The target is an XRE family transcriptional regulator from Streptomyces.

Target sequence: ARPGMPKPVRTSVPAVPGLVDGITHMAYVTDASWGLLAANEPFCALFPKGRAPDNTMRWMLWDGREHLTDWATDWAPFVLPQLQAALAARPDDPTLQAIERDVHADPELHDLYTQGSTGYIHPDGDERPIRHAVLGDGWVTMCAAQPMAAPGARLVILVFHAGPERAHARTPMLRAR

Starting binder sequence: GGFEFNFSLEKVKKNPELRKAALEVLESFLRLNGYSDVIEEYSKKFDENEMIIKLEEFIEEKF

Computed backbone of the complex, before any changes:
Amino acid sequence: ARPGMPKPVRTSVPAVPGLVDGITHMAYVTDASWGLLAANEPFCALFPKGRAPDNTMRWMLWDGREHLTDWATDWAPFVLPQLQAALAARPDDPTLQAIERDVHADPELHDLYTQGSTGYIHPDGDERPIRHAVLGDGWVTMCAAQPMAAPGARLVILVFHAGPERAHARTPMLRAR
Amino acid sequence: GGFEFNFSLEKVKKNPELRKAALEVLESFLRLNGYSDVIEEYSKKFDENEMIIKLEEFIEEKF
Repeated sequence: ARPGMPKPVRTSVPAVPGLVDGITHMAYVTDASWGLLAANEPFCALFPKGRAPDNTMRWMLWDGREHLTDWATDWAPFVLPQLQAALAARPDDPTLQAIERDVHADPELHDLYTQGSTGYIHPDGDERPIRHAVLGDGWVTMCAAQPMAAPGARLVILVFHAGPERAHARTPMLRAR
Repeated sequence: GGFEFNFSLEKVKKNPELRKAALEVLESFLRLNGYSDVIEEYSKKFDENEMIIKLEEFIEEKF
């Protein structure tokens, strides 16, 4: 390093607060084990007291069930295979190992995890149902990206639109969720 | 460089929410790096779908 030059701020692209703060939708960044690295104000507003969880996989599997509508059919079958894939790629990761142990210790998650690993439950499209604490019942479209400069990180944008809870799923033939 | 999105450009063309999210990511990245003038120039020339393609090309070339 040259003497007298200001050091550049060392931030990874996904952890730069300016990046997610420039996004008007709910947005956050995690590391490869779903540890939260950055979150913008719209995402934080989803949570009581405005505080996002330390680990978003743990939130989706436990505390988030109250907000993730139709959780066992429209969320868990999507989320649990991602955990399996992450463990396959990083089998010695202690955070992922701890999450998996806790999944197996929870009888409902254990059953879904075993069932979900062979699951063929297909999402109806790009949207999943959610209960927003402020905006009410609706749907999110999940937009995810992997920054090329930080290959283990995940940038996630959740695009919310309001709509009636289960109105789309009350008829057996309608699958908009 | 840039970002690897988890959806296809064909979905972006048909899903305005995905299109807006992708565009906001690219624009936020470019503003952070001092390229707000490129965003303004391209917005005069291109619709949102073309903007995503052009901004990704710009980022790939610059970064």

All structures and effects described here are computational predictions, assessed where the two proteins meet, and none was measured.

The first variant swapped binder Glu4 to Asp, Phe5 to Tyr and Ser28 to Asp. Glu4 had paired backbones with target Gln146, Phe5 had rested on target Ala145, and Ser28 had hydrogen-bonded to the backbone of target Leu19. The variant ranked far worse, and no reliable complex emerged. Asp28 may have been at fault, since a carboxylate cannot donate a hydrogen bond as serine does.

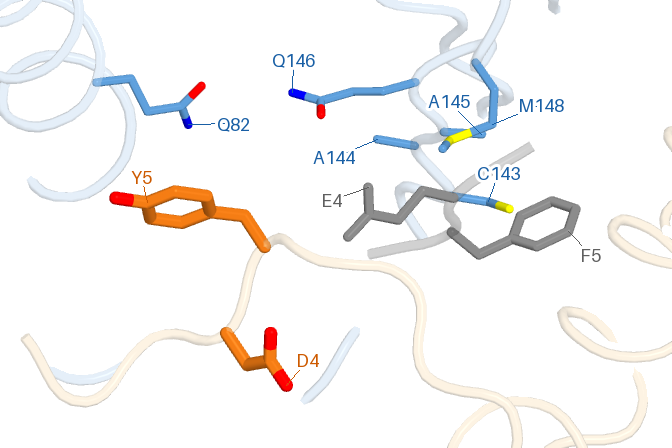
Phe5 to Tyr and Glu4 to Asp, overlaid on the earlier pose near target Ala145 and Gln146, with old side chains gray, new ones orange and target residues blue. Each close-up shows one of several predicted models, with close polar atoms joined by dashes; only those that persist from model to model count as bonds in the text.

Again from the start, binder Leu18 went to Phe, Ser28 to Met and Phe29 to Lys. These had touched target Thr141 and Cys143, Leu19 and Gly22, and Val13, respectively. The modelled interaction got much weaker. The placement was too uncertain to read, though losing a small hydroxyl and putting charge beside a valine were both plausible costs.

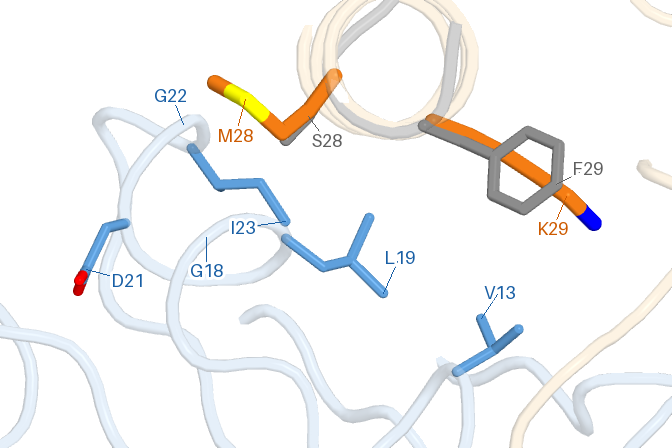
Ser28 to Met and Phe29 to Lys, overlaid on the earlier pose near target Val13, Leu19 and Gly22.

Next came binder Asn6 to Leu, Glu17 to Tyr and Leu18 to Ile. Asn6 had hydrogen-bonded to target Ala144, Glu17 had lain against target Val159, and Leu18 against target Thr141 and Cys143. The set was predicted to be neutral and was not kept. Leu6 retained the backbone pairing, Tyr17 added target Thr141, and Ile18 met the same partners as leucine, so the essentials seemed preserved.

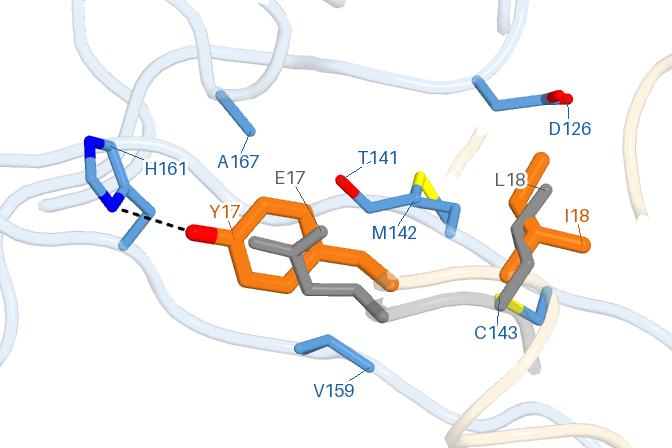
Glu17 to Tyr and Leu18 to Ile beside target Thr141, Cys143 and Val159.

Another variant combined binder Lys11 to Asp, Glu24 to Ile and Leu32 to Tyr. Lys11 had grazed target Asp126, Glu24 had hydrogen-bonded to the side chain and backbone of target Thr24, and Leu32 had covered target Gly18. It came out far behind in the prediction. The binder shifted, and although Ile24 and Tyr32 found additional nonpolar contacts, the bonds to target Thr24 and the Leu19 backbone disappeared. The extra packing apparently could not replace them.

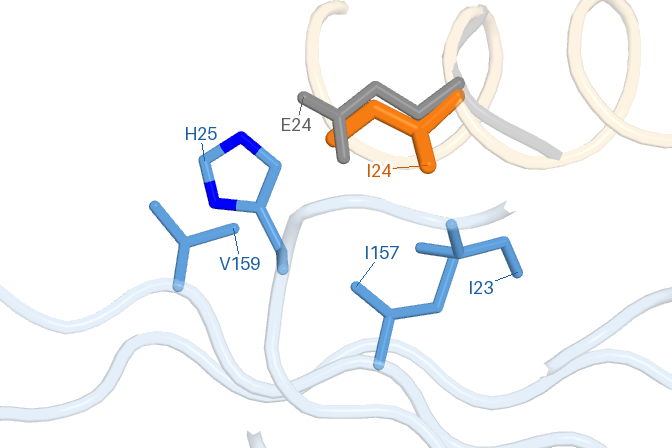
Glu24 to Ile near target Ile23, His25 and Ile157, with the old binder overlaid on the new pose.

Binder Leu18 to Tyr was then tried with Glu24 to Gln and Phe63 to Met. Leu18 had sat on target Thr141 and Cys143, Glu24 had held target Thr24, and Phe63 had no lasting partner. This variant ranked better and became the running best. Tyr18 stayed on target Cys143 and hydrogen-bonded to target Asp124, while Gln24 preserved both bonds to target Thr24. In the adjusted pose, binder Lys11 also formed a salt bridge with that aspartate. Tyrosine plausibly suited a spot where nonpolar strand meets polar loop, although no swap was tested alone.

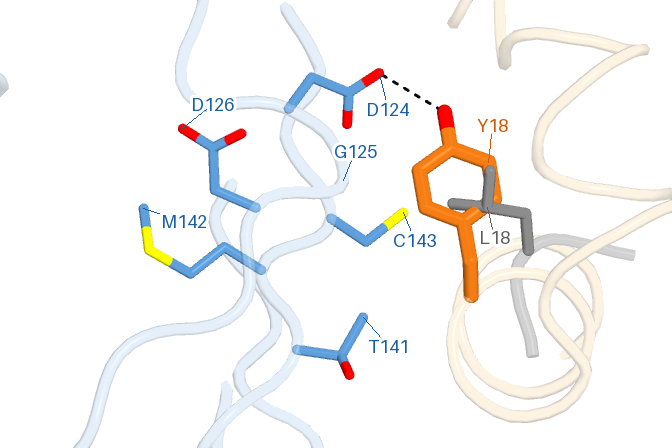
Leu18 to Tyr beside target Asp124, Gly125 and Cys143.

On this new background, binder Tyr18 went to Trp, Ala21 to Phe and Leu32 to Tyr. Tyr18 had bonded to target Asp124, Ala21 had fitted against target Cys143 and Ile157, and Leu32 against target Gly18 and Leu19. The combination was predicted to be strongly deleterious. No dependable pose was found, perhaps because enlarging all these side chains crowded the helix off the target.

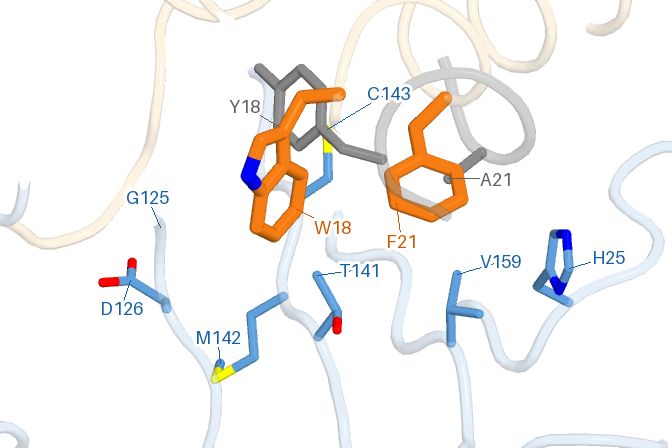
Tyr18 to Trp and Ala21 to Phe near target Thr141, Cys143 and Val159.

The following swaps were binder Glu4 to Gln, Phe5 to Leu and Met63 to Arg. Glu4 now only skimmed target Gln146 to Met148, Phe5 spanned target Ala145 and Leu155, and Met63 had no regular contact. The variant ranked worse. Gln4 met target Met148, but Leu5 reached only Ala145, which binder Phe7 lost as the pose moved. Leucine probably covered this nonpolar patch less fully than the ring had.

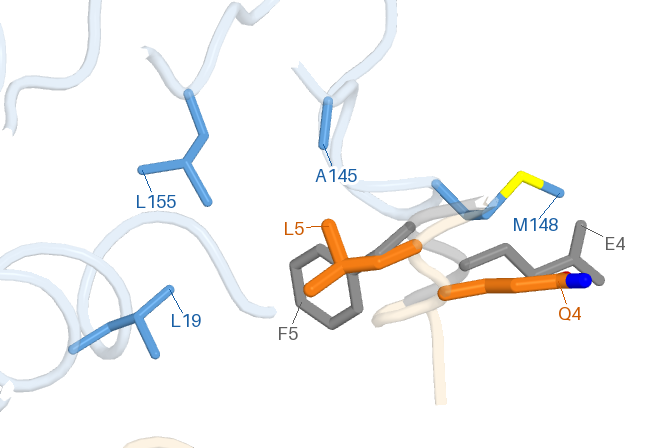
Phe5 to Leu and Glu4 to Gln near target Ala145, Met148 and Leu155.

Binder Gly1 to Gln, Phe7 to Leu and Gln24 to Leu followed. Gly1 had brushed target Arg10, Phe7 had lain over target Cys143 and Ala145, and Gln24 had bonded to target Thr24. The prediction put this variant far behind, without a trustworthy complex. A leucine side chain cannot hydrogen-bond to threonine, and the loss of the Phe7 ring may have added to the cost.

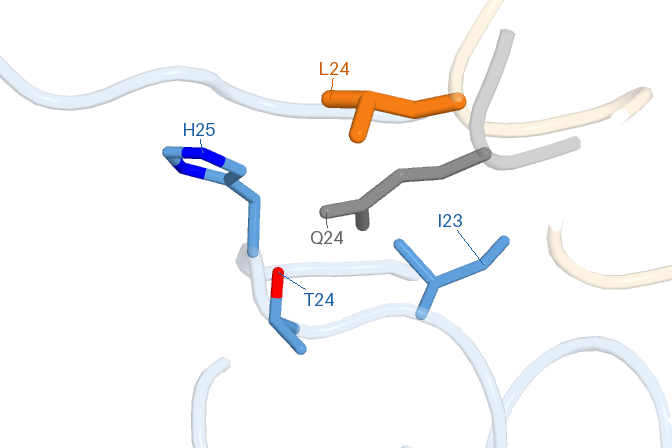
Gln24 to Leu beside target Ile23, Thr24 and His25.

A further variant carried binder Phe5 to Val, Lys14 to Leu and Gln24 to Ile. Phe5 had covered target Ala145 and Leu155, Lys14 had scarcely reached target His168, and Gln24 had engaged target Thr24. It ranked much worse and could not be placed with confidence. Like the earlier aliphatic swaps at position 24, it suggested that target Thr24 needs a polar partner, though shrinking Phe5 could also have mattered.

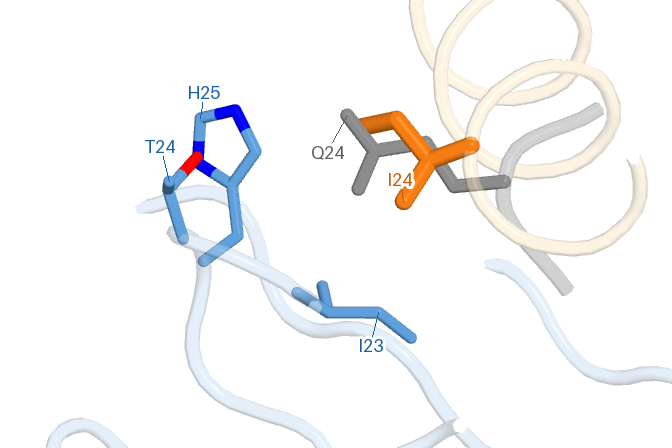
Gln24 to Ile beside target Ile23, Thr24 and His25.

Binder Phe3 to Leu, Lys14 to Tyr and Leu32 to Val came next. Phe3 had leaned on target Ala149, Lys14 had been just within reach of target His168, and Leu32 had touched target Gly18 and Leu19. The modelled interaction was essentially unchanged, and the running best stood. Leu3 only grazed target Met148, Tyr14 had no steady partner, and Val32 kept target Gly18 alone. These contacts seemed to count for little in this pose.

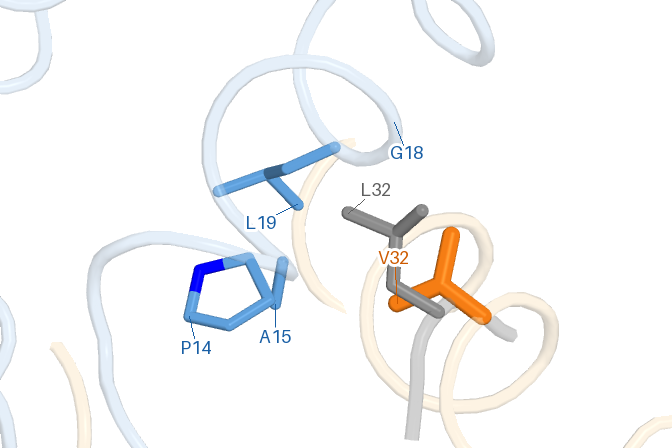
Leu32 to Val near target Gly18 and Leu19.

Then binder Val25 went to Met, Asn33 to Phe and Met63 to Leu. Val25 had rested on target Leu155 and Ile157, Asn33 had brushed target Val13, and Met63 had no consistent partner. The variant came out far ahead in the prediction and became the running best. Met25 stretched across target Cys143, Ala144, Ala145 and Ile157, while Phe33 and Leu63 made no lasting contact. The binder resettled, with Glu4 and Asn6 pairing backbones with target Gln146 and Ala144. A long, flexible side chain filling the space above small residues is a likely explanation, but the other swaps may have helped indirectly.

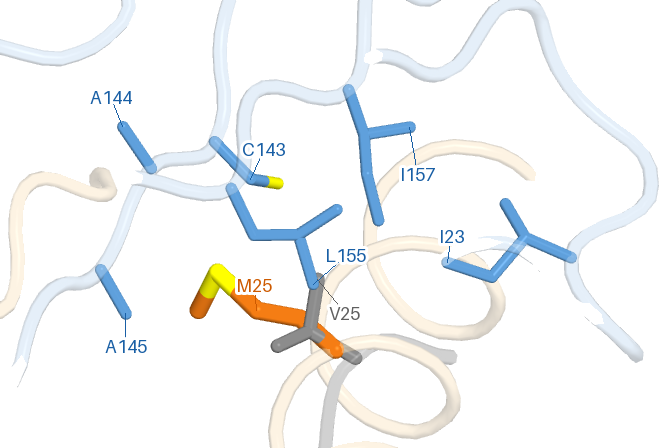
Val25 to Met among target Cys143, Ala144, Ala145 and Ile157.

From there, binder Glu4 went to Leu, Glu17 to Ile and Phe33 to Tyr. The glutamates now hydrogen-bonded to target Gln146 and His25, respectively, and Phe33 had no steady contact. These swaps were predicted to be highly deleterious. Leu4 kept only its backbone bond and its contact with target Met148, Ile17 moved to target Thr141, Val159 and His161, and Tyr33 met target Pro8. Binder Asn6 also lost its backbone pairing, so trading polar bonds for packing probably disturbed the alignment.

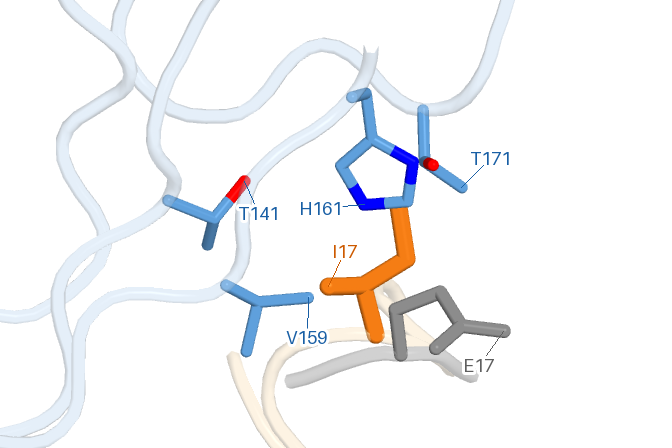
Glu17 to Ile near target Thr141, Val159 and His161, with the old binder overlaid on the new pose.

Binder Ser8 to Lys was combined with Ala21 to Gly and Phe29 to Leu. Ser8 had touched target Asp124, Ala21 had lain lightly near target Cys143 and Ile157, and Phe29 now bridged target Leu19, Ala145 and Leu155. The variant ranked far worse. Lys8 found no stable partner, and Leu29 retained only target Leu19 in a shifted pose. The smaller side chain likely underfilled the patch, and glycine may have loosened the helix.

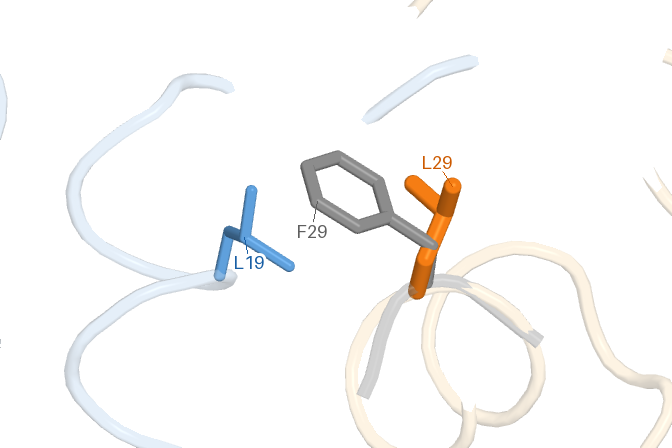
Phe29 to Leu beside target Leu19, with the old binder overlaid on the new pose.

Another set comprised binder Phe3 to Tyr, Lys11 to Arg and Phe33 to Gln. Phe3 had lain on target Gln146 and Pro147, Lys11 had formed a salt bridge with target Glu127, and Phe33 had no regular partner. The modelled interaction weakened sharply. Tyr3 bonded to the backbone of target Pro14 and Ala15, Arg11 paired with target Asp124 instead, and Gln33 made only glancing contact. The new bonds seemingly favored a different pose, which cost binder Asn6 its backbone pairing.

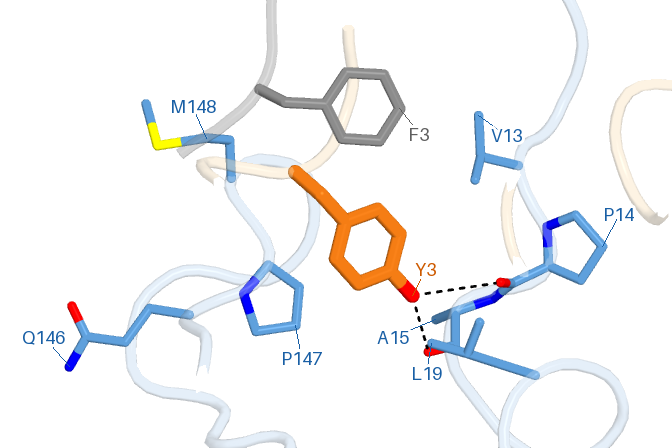
Phe3 to Tyr near target Pro14, Ala15 and Pro147, with the old binder overlaid on the new pose.

Binder Leu32 to Met, Phe33 to Glu and Tyr35 to Val were tried together. Only Leu32 had a steady partner, target Leu19. The result fell far behind in the prediction. Met32 kept that contact and the others gained none, yet the binder moved and lost the Asn6 pairing and the Lys11 salt bridge. The swapped residues' own contacts do not explain this.

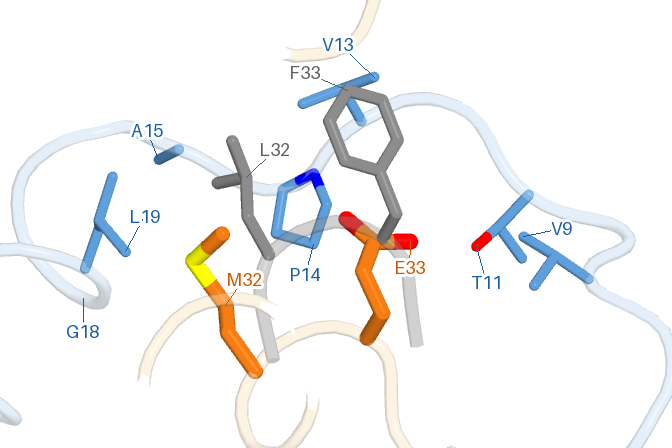
Leu32 to Met and Phe33 to Glu near target Val13, Gly18 and Leu19.

Binder Phe7 to His was joined by Asn15 to Lys and Phe29 to Asp. Phe7 had covered target Cys143, Asn15 had skimmed target His161, and Phe29 had spanned target Leu19, Ala145 and Leu155. The variant ranked much worse. His7 lost contact, Lys15 only brushed target Asp124, and Asp29 bonded to the backbone of target Met148 and Ala149, while binder Gly2 and Glu4 lost their backbone pairing. Polar side chains probably could not stand in for rings on this nonpolar surface.

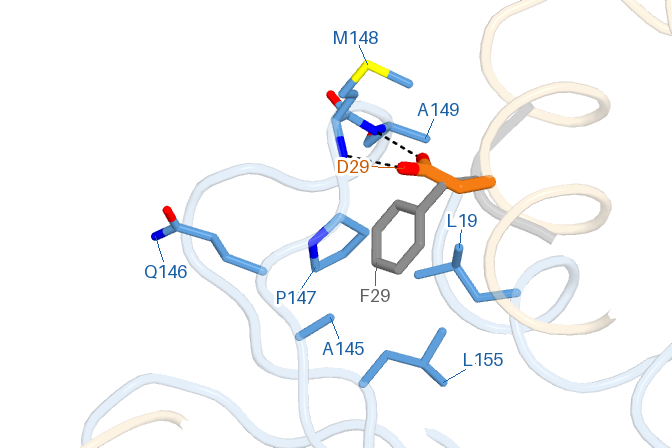
Phe29 to Asp near target Leu19, Pro147, Met148 and Ala149.

The best design overall carried binder Tyr18, Gln24, Met25, Phe33 and Leu63. It ranked far better than the start, with a confidently predicted interface.

Final binder sequence: GGFEFNFSLEKVKKNPEYRKAALQMLESFLRLFGYSDVIEEYSKKFDENEMIIKLEEFIEEKL

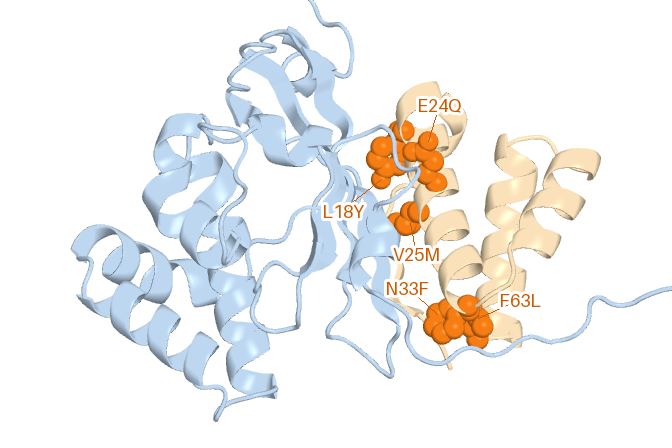
The final complex, with the target pale blue, the binder pale orange and side chains that differ from the start as orange spheres.

Since every variant changed several residues, the preferences of single positions remain inferences. The predictions favor a binder whose Gly2, Glu4 and Asn6 pair backbones with target Met148, Gln146 and Ala144. Beside that strand, they favor broad nonpolar cover: binder Phe5 and Phe7 on target Ala145 and Cys143, a flexible Met25 reaching target Ile157, and Phe29 across target Leu19, Ala145 and Leu155. Binder Tyr18 adds both a ring for packing and a hydrogen bond, made in the final pose to the backbone of target Met142.

Around this core, the predictions favor polar partners: binder Gln24 or Glu24 for target Thr24, Ser28 for the target Leu19 backbone, Glu17 for target His25 and Lys11 for target Glu127. They disfavor aliphatic residues at binder position 24, smaller or charged ones at 29, and bulk at 21. Phe33 also seems worth keeping despite its lack of steady contact, because every variant that replaced it ranked far worse.